Side-chain edits in a nanobody directed at a PHP domain-containing protein

The target was a PHP domain-containing protein from an Oscillospiraceae bacterium.

Target sequence: MSFKTELHCHCGLVSACGRLSPERIVERYLEKGYTSLVITDHLSRDTFSAGNYLGADDWNAKIDFYMRSLEALEKAADGKLHILQGSEIRIDKHHAADYLIYGLDEAFLRSHTNLYSYHLKMLSETVRGAGGLFIQAHPFRNHMVVTVPELLDGVEVYNGTHTHSPFRNEIATLWADHYGMIKTSGSDLHSDKMFITGGIETKTPITCNAELIATLKGGNYTLLRNDSIFADSLDK

Starting nanobody, numbered sequentially along the chain: DVQLQASGGGSVQAGGSLRLSCVASQNIYDDDEMGWYRQVPGSQRERVALIDFDDTAYAGSVEGRFTISRDNAKNSIYLQMNNLKPEDSAVYYCRADFGRGYWGQGTQVTVSS

This is the structural model for those sequences.
């Protein structure tokens, strides 16, 4: 028996691109037989700017808003789906890349005011120094800047949004293999029209961020992907 | 240097229609998230419509009346605004995510009673 964990998902309560309610997200993942979900809402200047956030200009108020997805997803899941906190961070307007942060909770976010305003090296060191993983999301998406491997723990080698451009996933896989980086997979789910195709598969369930980190660092998982687009041979 | 040029605003009576255009100075692709926002003086910009791949989203106040579309060959997105109401009066801005966010300068829409 294997257990599926989603690693890249956006909720309509927080992410500007998100169109799905917490209830619909949980419903969709339970239908697909997932047991765990890492919520990775956007963490950026835009998350807390016009059209998305109307609260106070105070970091704790912003994190209260940001944590709404975890709270609502846990309530909707009602113990049937383990909800873990992650983030997809985009640092300040001068950097065209997205980074998935795994293994770090609300306390980490609250203690790092304006985290998305950090310089890239400082962000990487802060996340990794706190025991988290710093993963570049969809590194070969149009307009994105590929980050030097020394600043990363890994890359997302399968992103579900690349259905019409699967070569981007193949390039990311070869890139990660060349540098010996951690490889992840994610659906990048943010609307009901999208398919749930990504994540990891494990022999035991992932129920908390400590278990997620141990699994990703240990290599004790296989990548989930759309079989019609991405060959299993790109996974080790 | 990326530019977004919004146009098509103007004055109409309630119930009328307008079509806004936003032209990017570079190629756009299906995976480029783009959208329309609006702002009245003294308020924050609010999201009106979003397009990401073939997927669209709308503010509740405009759903069923506004339609966002994309034409990659013309480096453009559009906002078709039907059955306009006085509360739709605002400066309309386009936004694009080309790895980071870019904003157009806006076009004024004024809907009279």
């Amino acid at each position: 028996m294997s257990f599926k964990t989603e690693l890249h998902c956006h909720c309509g309560l927080v992410s500007a691109c998100g169109r799905l309610s917490p209830e619909r997200i949980v419903e969709r993942y339970l239908e697909k037989g997932y047991t765990s979900l890492v919520i990775t809402d956007h963490l950026s200047r835009d998350t807390f700017s016009a059209g998305n956030y109307l609260g106070a200009d105070d970091w704790n108020a912003k994190i209260d808003f940001y944590m709404r997805s975890l709270e609502a997803l846990e309530k909707a899941a009602d113990g049937k789906l383990h909800i873990l906190q992650g983030s997809e961070i985009r640092i300040d307007k001068h950097h065209a890349a997205d980074y998935l942060i795994y293994g770090l909770d609300e306390a980490f976010l609250r203690s790092h005011t304006n985290l998305y305003s950090y310089h890239l090296k400082m962000l990487s060191e802060t996340v990794r120094g706190a025991g988290g993983l710093f993963i570049q999301a969809h590194p070969f998406r149009n307009h994105m800047v590929v980050t030097v491997p020394e600043l990363l723990d890994g890359v997302e080698v399968y992103n579900g949004t690349h259905t019409h451009s699967p070569f981007r996933n193949e390039i990311a896989t070869l890139w990660a293999d060349h540098y010996g980086m951690i490889k992840t997979s994610g659906s990048d789910l943010h609307s009901d029209k999208m398919f749930i195709t990504g994540g990891i598969e494990t022999k035991t369930p992932i129920t908390c961020n400590a278990e997620l980190i141990a699994t990703l660092k240990g290599g004790n998982y296989t990548l989930l992907r759309n079989d019609s687009i991405f060959a299993d041979s790109l996974d080790k | 240097d990326v530019q977004l040029q919004a146009s098509g605003g103007g004055s109409v009576q309630a119930g009328g229609s307008l079509r806004l255009s936003c032209v990017a100075s570079q190629n756009i692709y299906d995976d480029d998230e783009m959208g329309w926002y609006r702002q009245v003086p003294g308020s924050q910009r609010e999201r009106v419509a979003l397009i990401d791949f073939d997927d669209t989203a709308y503010a509740g106040s405009v759903e069923g009346r506004f339609t966002i579309s994309r034409d990659n060959a013309k480096n453009s997105i559009y906002l078709q605004m039907n059955n306009l109401k006085p509360e739709d009066s605002a400066v309309y801005y386009c936004r694009a995510d080309f790895g980071r966010g870019y904003w157009g300068q806006g076009t004024q829409v004024t809907v009279s009673s």

All structures and binding outcomes described here were predicted by computation, and none came from an assay.

1. The first step changed the binder's Asp52 to Trp in CDR2 and Phe98 to Leu in CDR3. Compared with the starting design, this binder showed a gain in predicted affinity. Asp52 had hydrogen-bonded to target His190, whereas the broad indole lay against target Thr161 and Met194, plausibly burying more nonpolar surface. Leu98 preserved the packing against target His143, and framework Gln44 gained contact with target Leu54. Both edits entered the running best, their separate contributions unresolved.

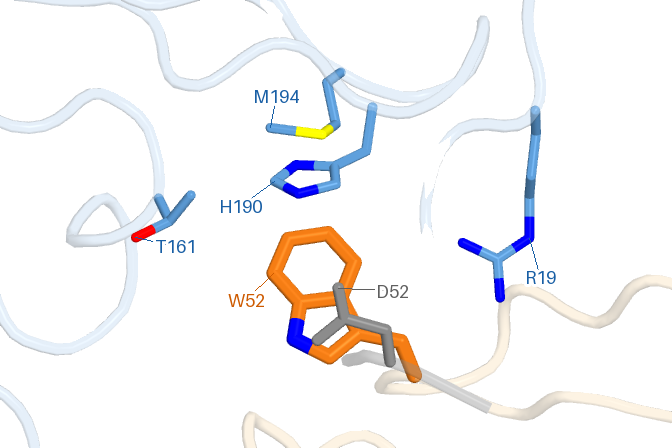
Asp52 to Trp, with the old side chain gray, the new one orange, and target Arg19, Thr161, His190 and Met194 blue. Only one of the repeated predictions is pictured each time, with dashes for its possible hydrogen bonds; the description keeps to bonds found in a majority of the models.

2. Glu33 to Thr in CDR1 was paired with Phe53 to Val in CDR2. The predicted outcome for target engagement was a large loss. Glu33 had formed a salt bridge with target Arg19 and touched target Cys17, while Phe53 had rested against target His164. The variant could not be placed reliably, so the missing charge, the missing ring or both may have been responsible.

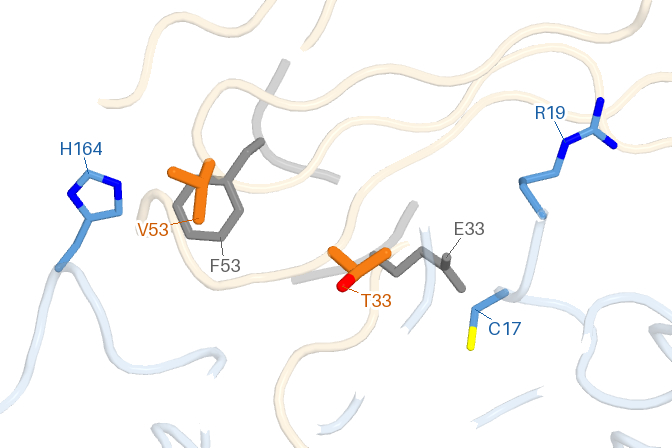
Glu33 to Thr and Phe53 to Val, with target Cys17, Arg19 and His164.

3. The Gly101 to Ser variant, edited in CDR3, was predicted to bind more strongly than the running best. Glycine had only grazed target Asp46 and Arg90. Serine hydrogen-bonded to Asp46, suggesting that its hydroxyl gave this helical carboxylate a useful partner. The edit was kept.

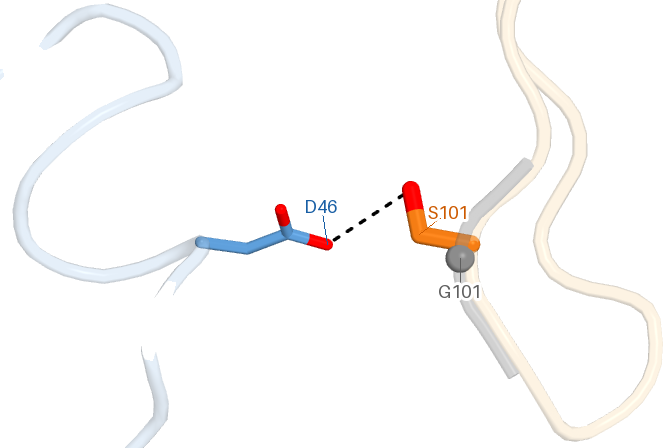
Gly101 to Ser, with target Asp46.

4. Relative to the running best, the binder carrying Glu33 to Phe showed a loss of predicted affinity. The ring still met target Cys17, but the salt bridge to target Arg19 was gone. Nonpolar contact apparently could not replace the charge pairing, and glutamate was retained.

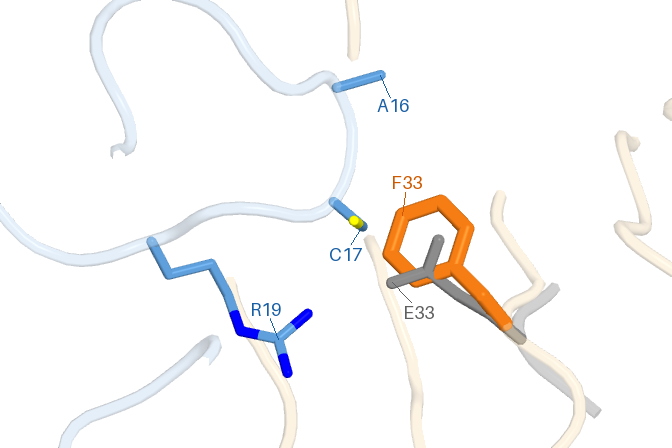
Glu33 to Phe, with target Ala16, Cys17 and Arg19.

5. For Gly99 to Pro in CDR3, the computed outcome was a large loss of engagement. The glycine backbone had hydrogen-bonded to target Arg90. Proline restricts backbone angles and lacks an amide hydrogen, so it may have disrupted that arrangement, although no dependable model of the complex emerged to confirm this.

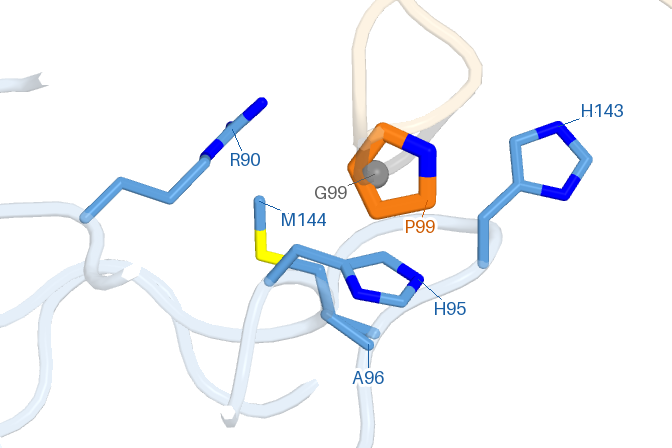
Gly99 to Pro, with target Arg90, His95, Ala96, His143 and Met144.

6. The Asp55 to Lys variant, edited in CDR2, was expected to bind far less strongly. Asp55 had hydrogen-bonded to target Ser191 and lain against target Lys193, and in the starting design it had also paired with target Arg19. The variant's binding position was uncertain, but repulsion between the new lysine and these basic neighbours offered a likely explanation.

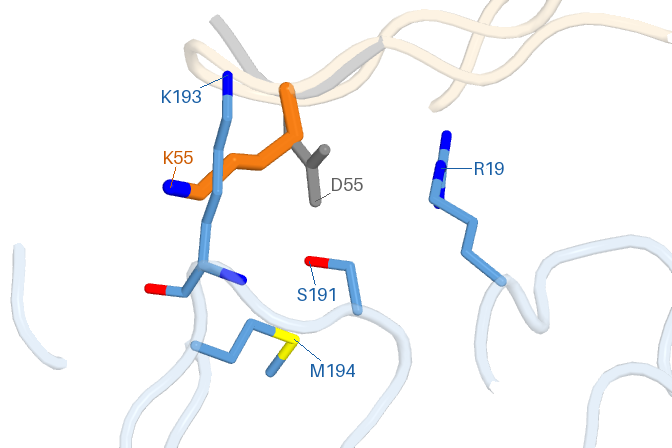
Asp55 to Lys, overlaid on the earlier design's pose, with target Arg19, Ser191, Lys193 and Met194.

7. Against the running best, the binder carrying Gly99 to Glu showed a steep fall in modelled affinity. No reliable complex was obtained, leaving the fate of the backbone bond to target Arg90 unknown. Since two residues as different as proline and glutamate fared alike, this position probably depended on the small size or backbone freedom of glycine.

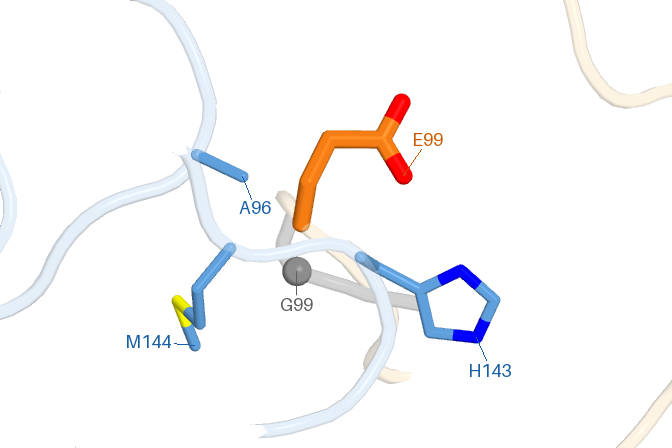
Gly99 to Glu, overlaid on the earlier design's pose, with target Ala96, His143 and Met144.

8. This step combined Glu33 to Asp with Ser101 to Tyr. The predicted outcome for engagement was an improvement. The shorter Asp33 gave up contact with target Cys17 but kept the salt bridge to target Arg19. Tyr101 exchanged serine's hydrogen bond for packing against target Asp46 and Arg90. Elsewhere, binder Trp103 gained a hydrogen bond to target Asp46, and binder Trp52 met target His190. The added packing may have helped, but neither edit could be credited alone. Both were carried forward.

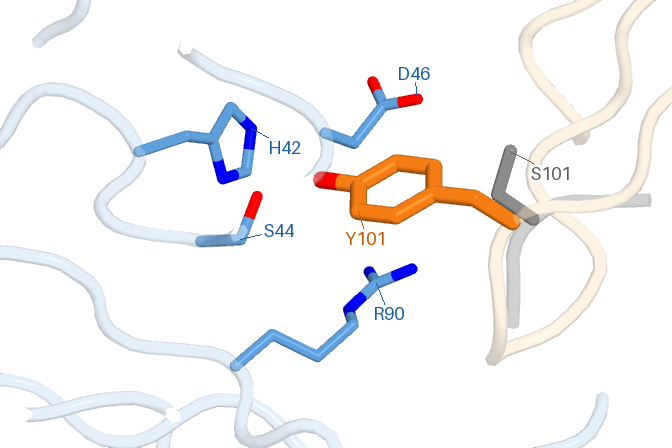
Ser101 to Tyr, with target His42, Ser44, Asp46 and Arg90.

9. The Asp32 to Gly variant, edited in CDR1, was predicted to bind less strongly. Asp32 had hydrogen-bonded to target His143, whereas glycine made no lasting contact, and binder Trp103 lost its bond to target Asp46. A new backbone hydrogen bond between binder Asn27 and target His143, and packing of binder Asp31 against target Asn142, seemingly did not compensate. Asp32 stayed.

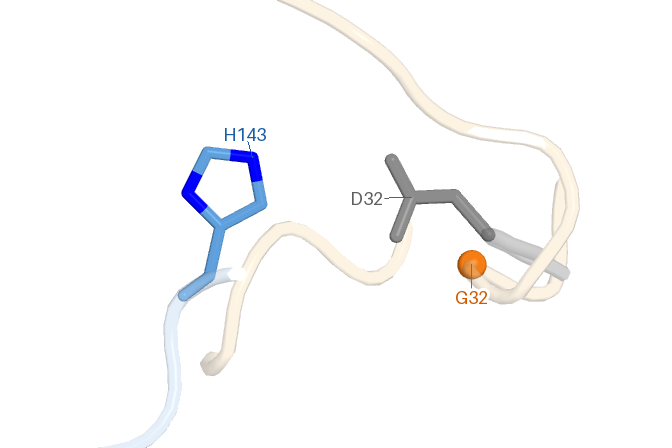
Asp32 to Gly, with target His143.

10. In comparison to the running best, the binder carrying Asp33 to Tyr and, in CDR2, Leu50 to Val showed lower computed affinity. Tyr33 touched target Cys17 instead of pairing with target Arg19, and the shorter Val50 lost leucine's packing against that arginine. The bond from binder Trp103 to target Asp46 also disappeared. Although the edits were not separated, the result agreed with step 4 in suggesting that position 33 needed an acid.

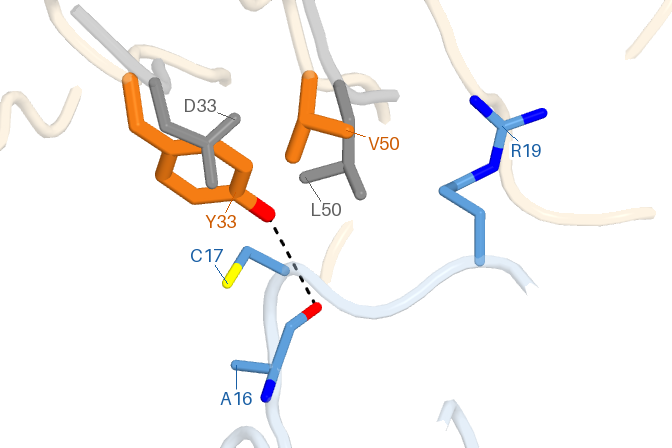
Asp33 to Tyr and Leu50 to Val, with target Ala16, Cys17 and Arg19.

11. The modelled outcome of Asp32 to Leu together with Leu98 to Asn was a severe loss of engagement. Both original residues had contacted target His143, Asp32 through a hydrogen bond and Leu98 through packing. The edits made the polar partner nonpolar and the nonpolar partner polar, possibly spoiling both interactions, but the variant had no trustworthy bound structure to inspect.

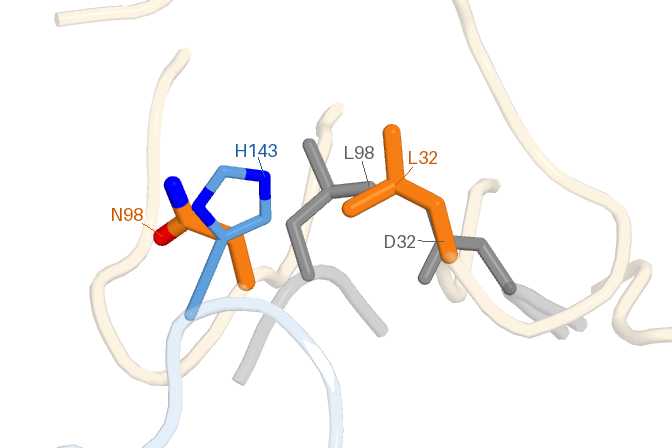
Asp32 to Leu and Leu98 to Asn, with target His143.

12. The variant with Leu98 to Gly and Gly99 to Ser was predicted to bind much less strongly. One edit removed the side chain that had rested on target His143, and the other added a side chain where the backbone had bonded to target Arg90. Either could have unsettled CDR3, and the variant's placement was too uncertain to distinguish them.

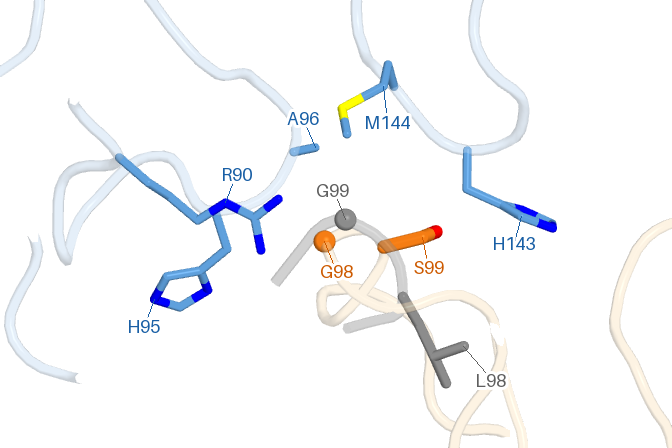
Leu98 to Gly and Gly99 to Ser, with target Arg90, His95, Ala96, His143 and Met144.

13. Compared with the running best, the binder carrying Leu98 to Lys and Tyr101 to Gln showed a large drop in predicted affinity. Lysine introduced a charge where leucine had met target His143, and glutamine replaced the ring that had covered target Asp46 and Arg90. Poorer packing at either site was a plausible cause, though no convincing bound arrangement was found.

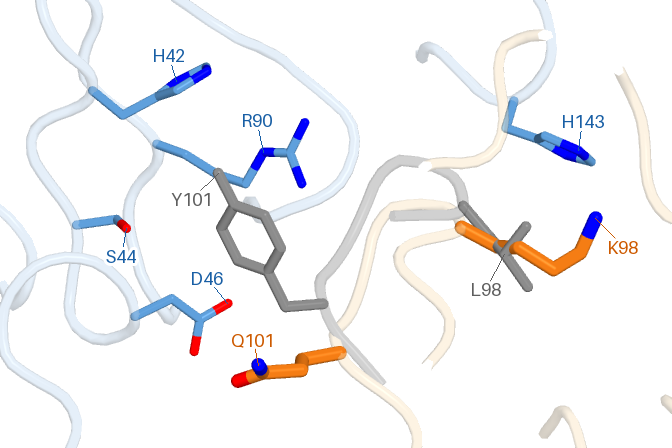
Leu98 to Lys and Tyr101 to Gln, with target His42, Ser44, Asp46, Arg90 and His143.

14. The computed outcome of Arg95 to Lys in CDR3 was improved engagement. Lysine preserved the salt bridge to target Asp46. Framework Arg45 gained a backbone-to-backbone hydrogen bond with target Gly51, and binder Trp52 gained contact with target Ser191. Meanwhile, binder Asp31 lost its bond to target Asn142, and binder Trp103 lost its contacts with target Asp46 and Ala50. This mixed exchange did not clearly explain the gain. Lys95 joined the running best.

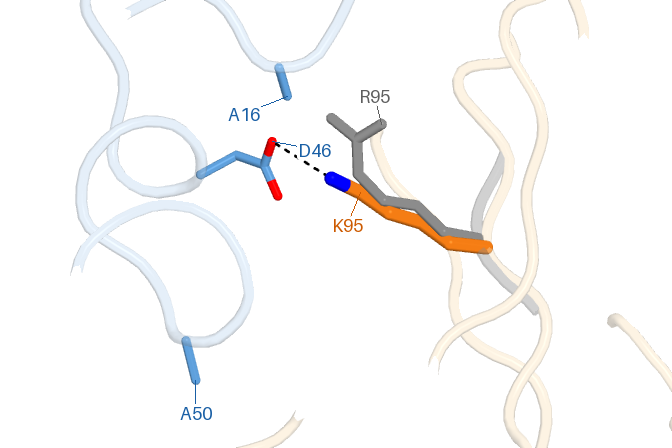
Arg95 to Lys, with target Ala16, Asp46 and Ala50.

15. The variant with Phe53 to Trp in CDR2 and Asp97 to Arg in CDR3 was expected to bind far more weakly. Asp97 had formed a salt bridge with target Arg90, so the reversal probably set like charges against each other. The larger ring at position 53 might also have crowded target His164, phenylalanine's packing partner. Without a reliable complex, neither explanation could be checked.

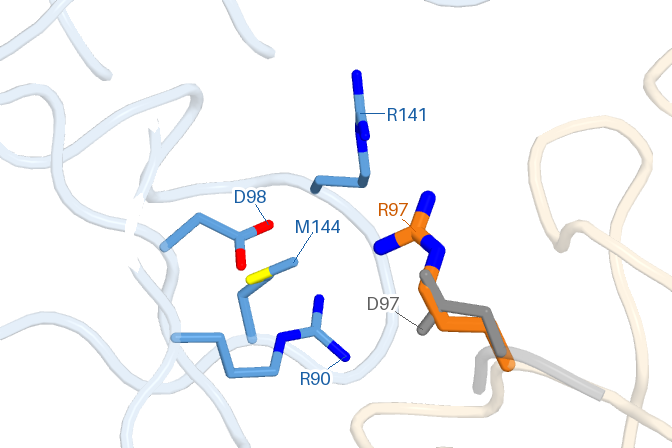
Asp97 to Arg, with target Arg90, Asp98, Arg141 and Met144.

16. Relative to the running best, the binder carrying Leu98 to Ser showed a large loss of predicted affinity. Serine still touched target His143, but binder Gln26 and Asp32 lost their hydrogen bonds to that histidine. Binder Trp52 also parted from target Ser191, while binder Arg100 gained contact with target His94. A bulky nonpolar residue at position 98, leucine or the original phenylalanine, may have helped hold CDR1 against the histidine. The edit was discarded.

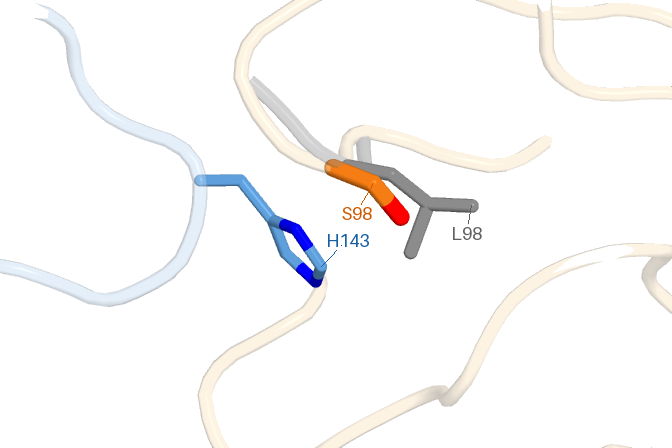
Leu98 to Ser, with target His143.

The best design overall came from step 14 and was predicted to bind far better than the starting nanobody. It carried Glu33 to Asp, Asp52 to Trp, Arg95 to Lys, Phe98 to Leu and Gly101 to Tyr.

Final sequence: DVQLQASGGGSVQAGGSLRLSCVASQNIYDDDDMGWYRQVPGSQRERVALIWFDDTAYAGSVEGRFTISRDNAKNSIYLQMNNLKPEDSAVYYCKADLGRYYWGQGTQVTVSS

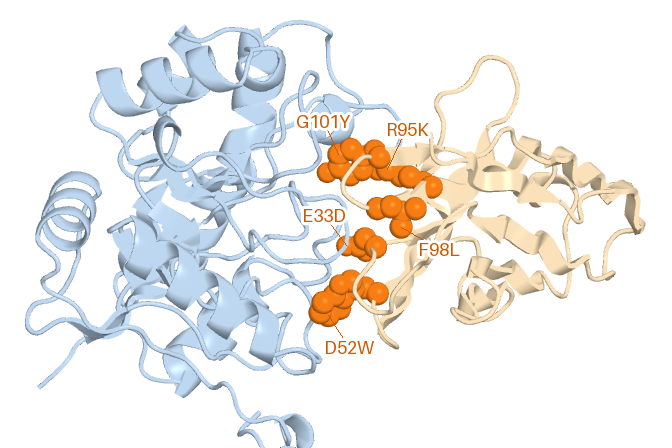
The final complex, with the target pale blue, the binder pale orange, and side chains that differ from the start as orange spheres.

Against this largely loop-built site, the predictions favored complementary charges: acids at binder positions 33 and 55 facing target Arg19, an acid at 97 facing target Arg90, and a base at 95, preferably lysine, facing target Asp46. Target His143 was best served by a hydrogen-bonding Asp32 and a nonpolar Leu98 on the binder, with glycine kept at 99. The favored binder also had Trp52 against target Thr161, His190, Ser191 and Met194, Phe53 against target His164, and Tyr101 against target Asp46 and Arg90, although these aromatic residues were tested only in paired edits. The predictions argued against removing or reversing the charges at binder positions 32, 33, 55 and 97, placing a small or polar residue at 98, or replacing the glycine at 99.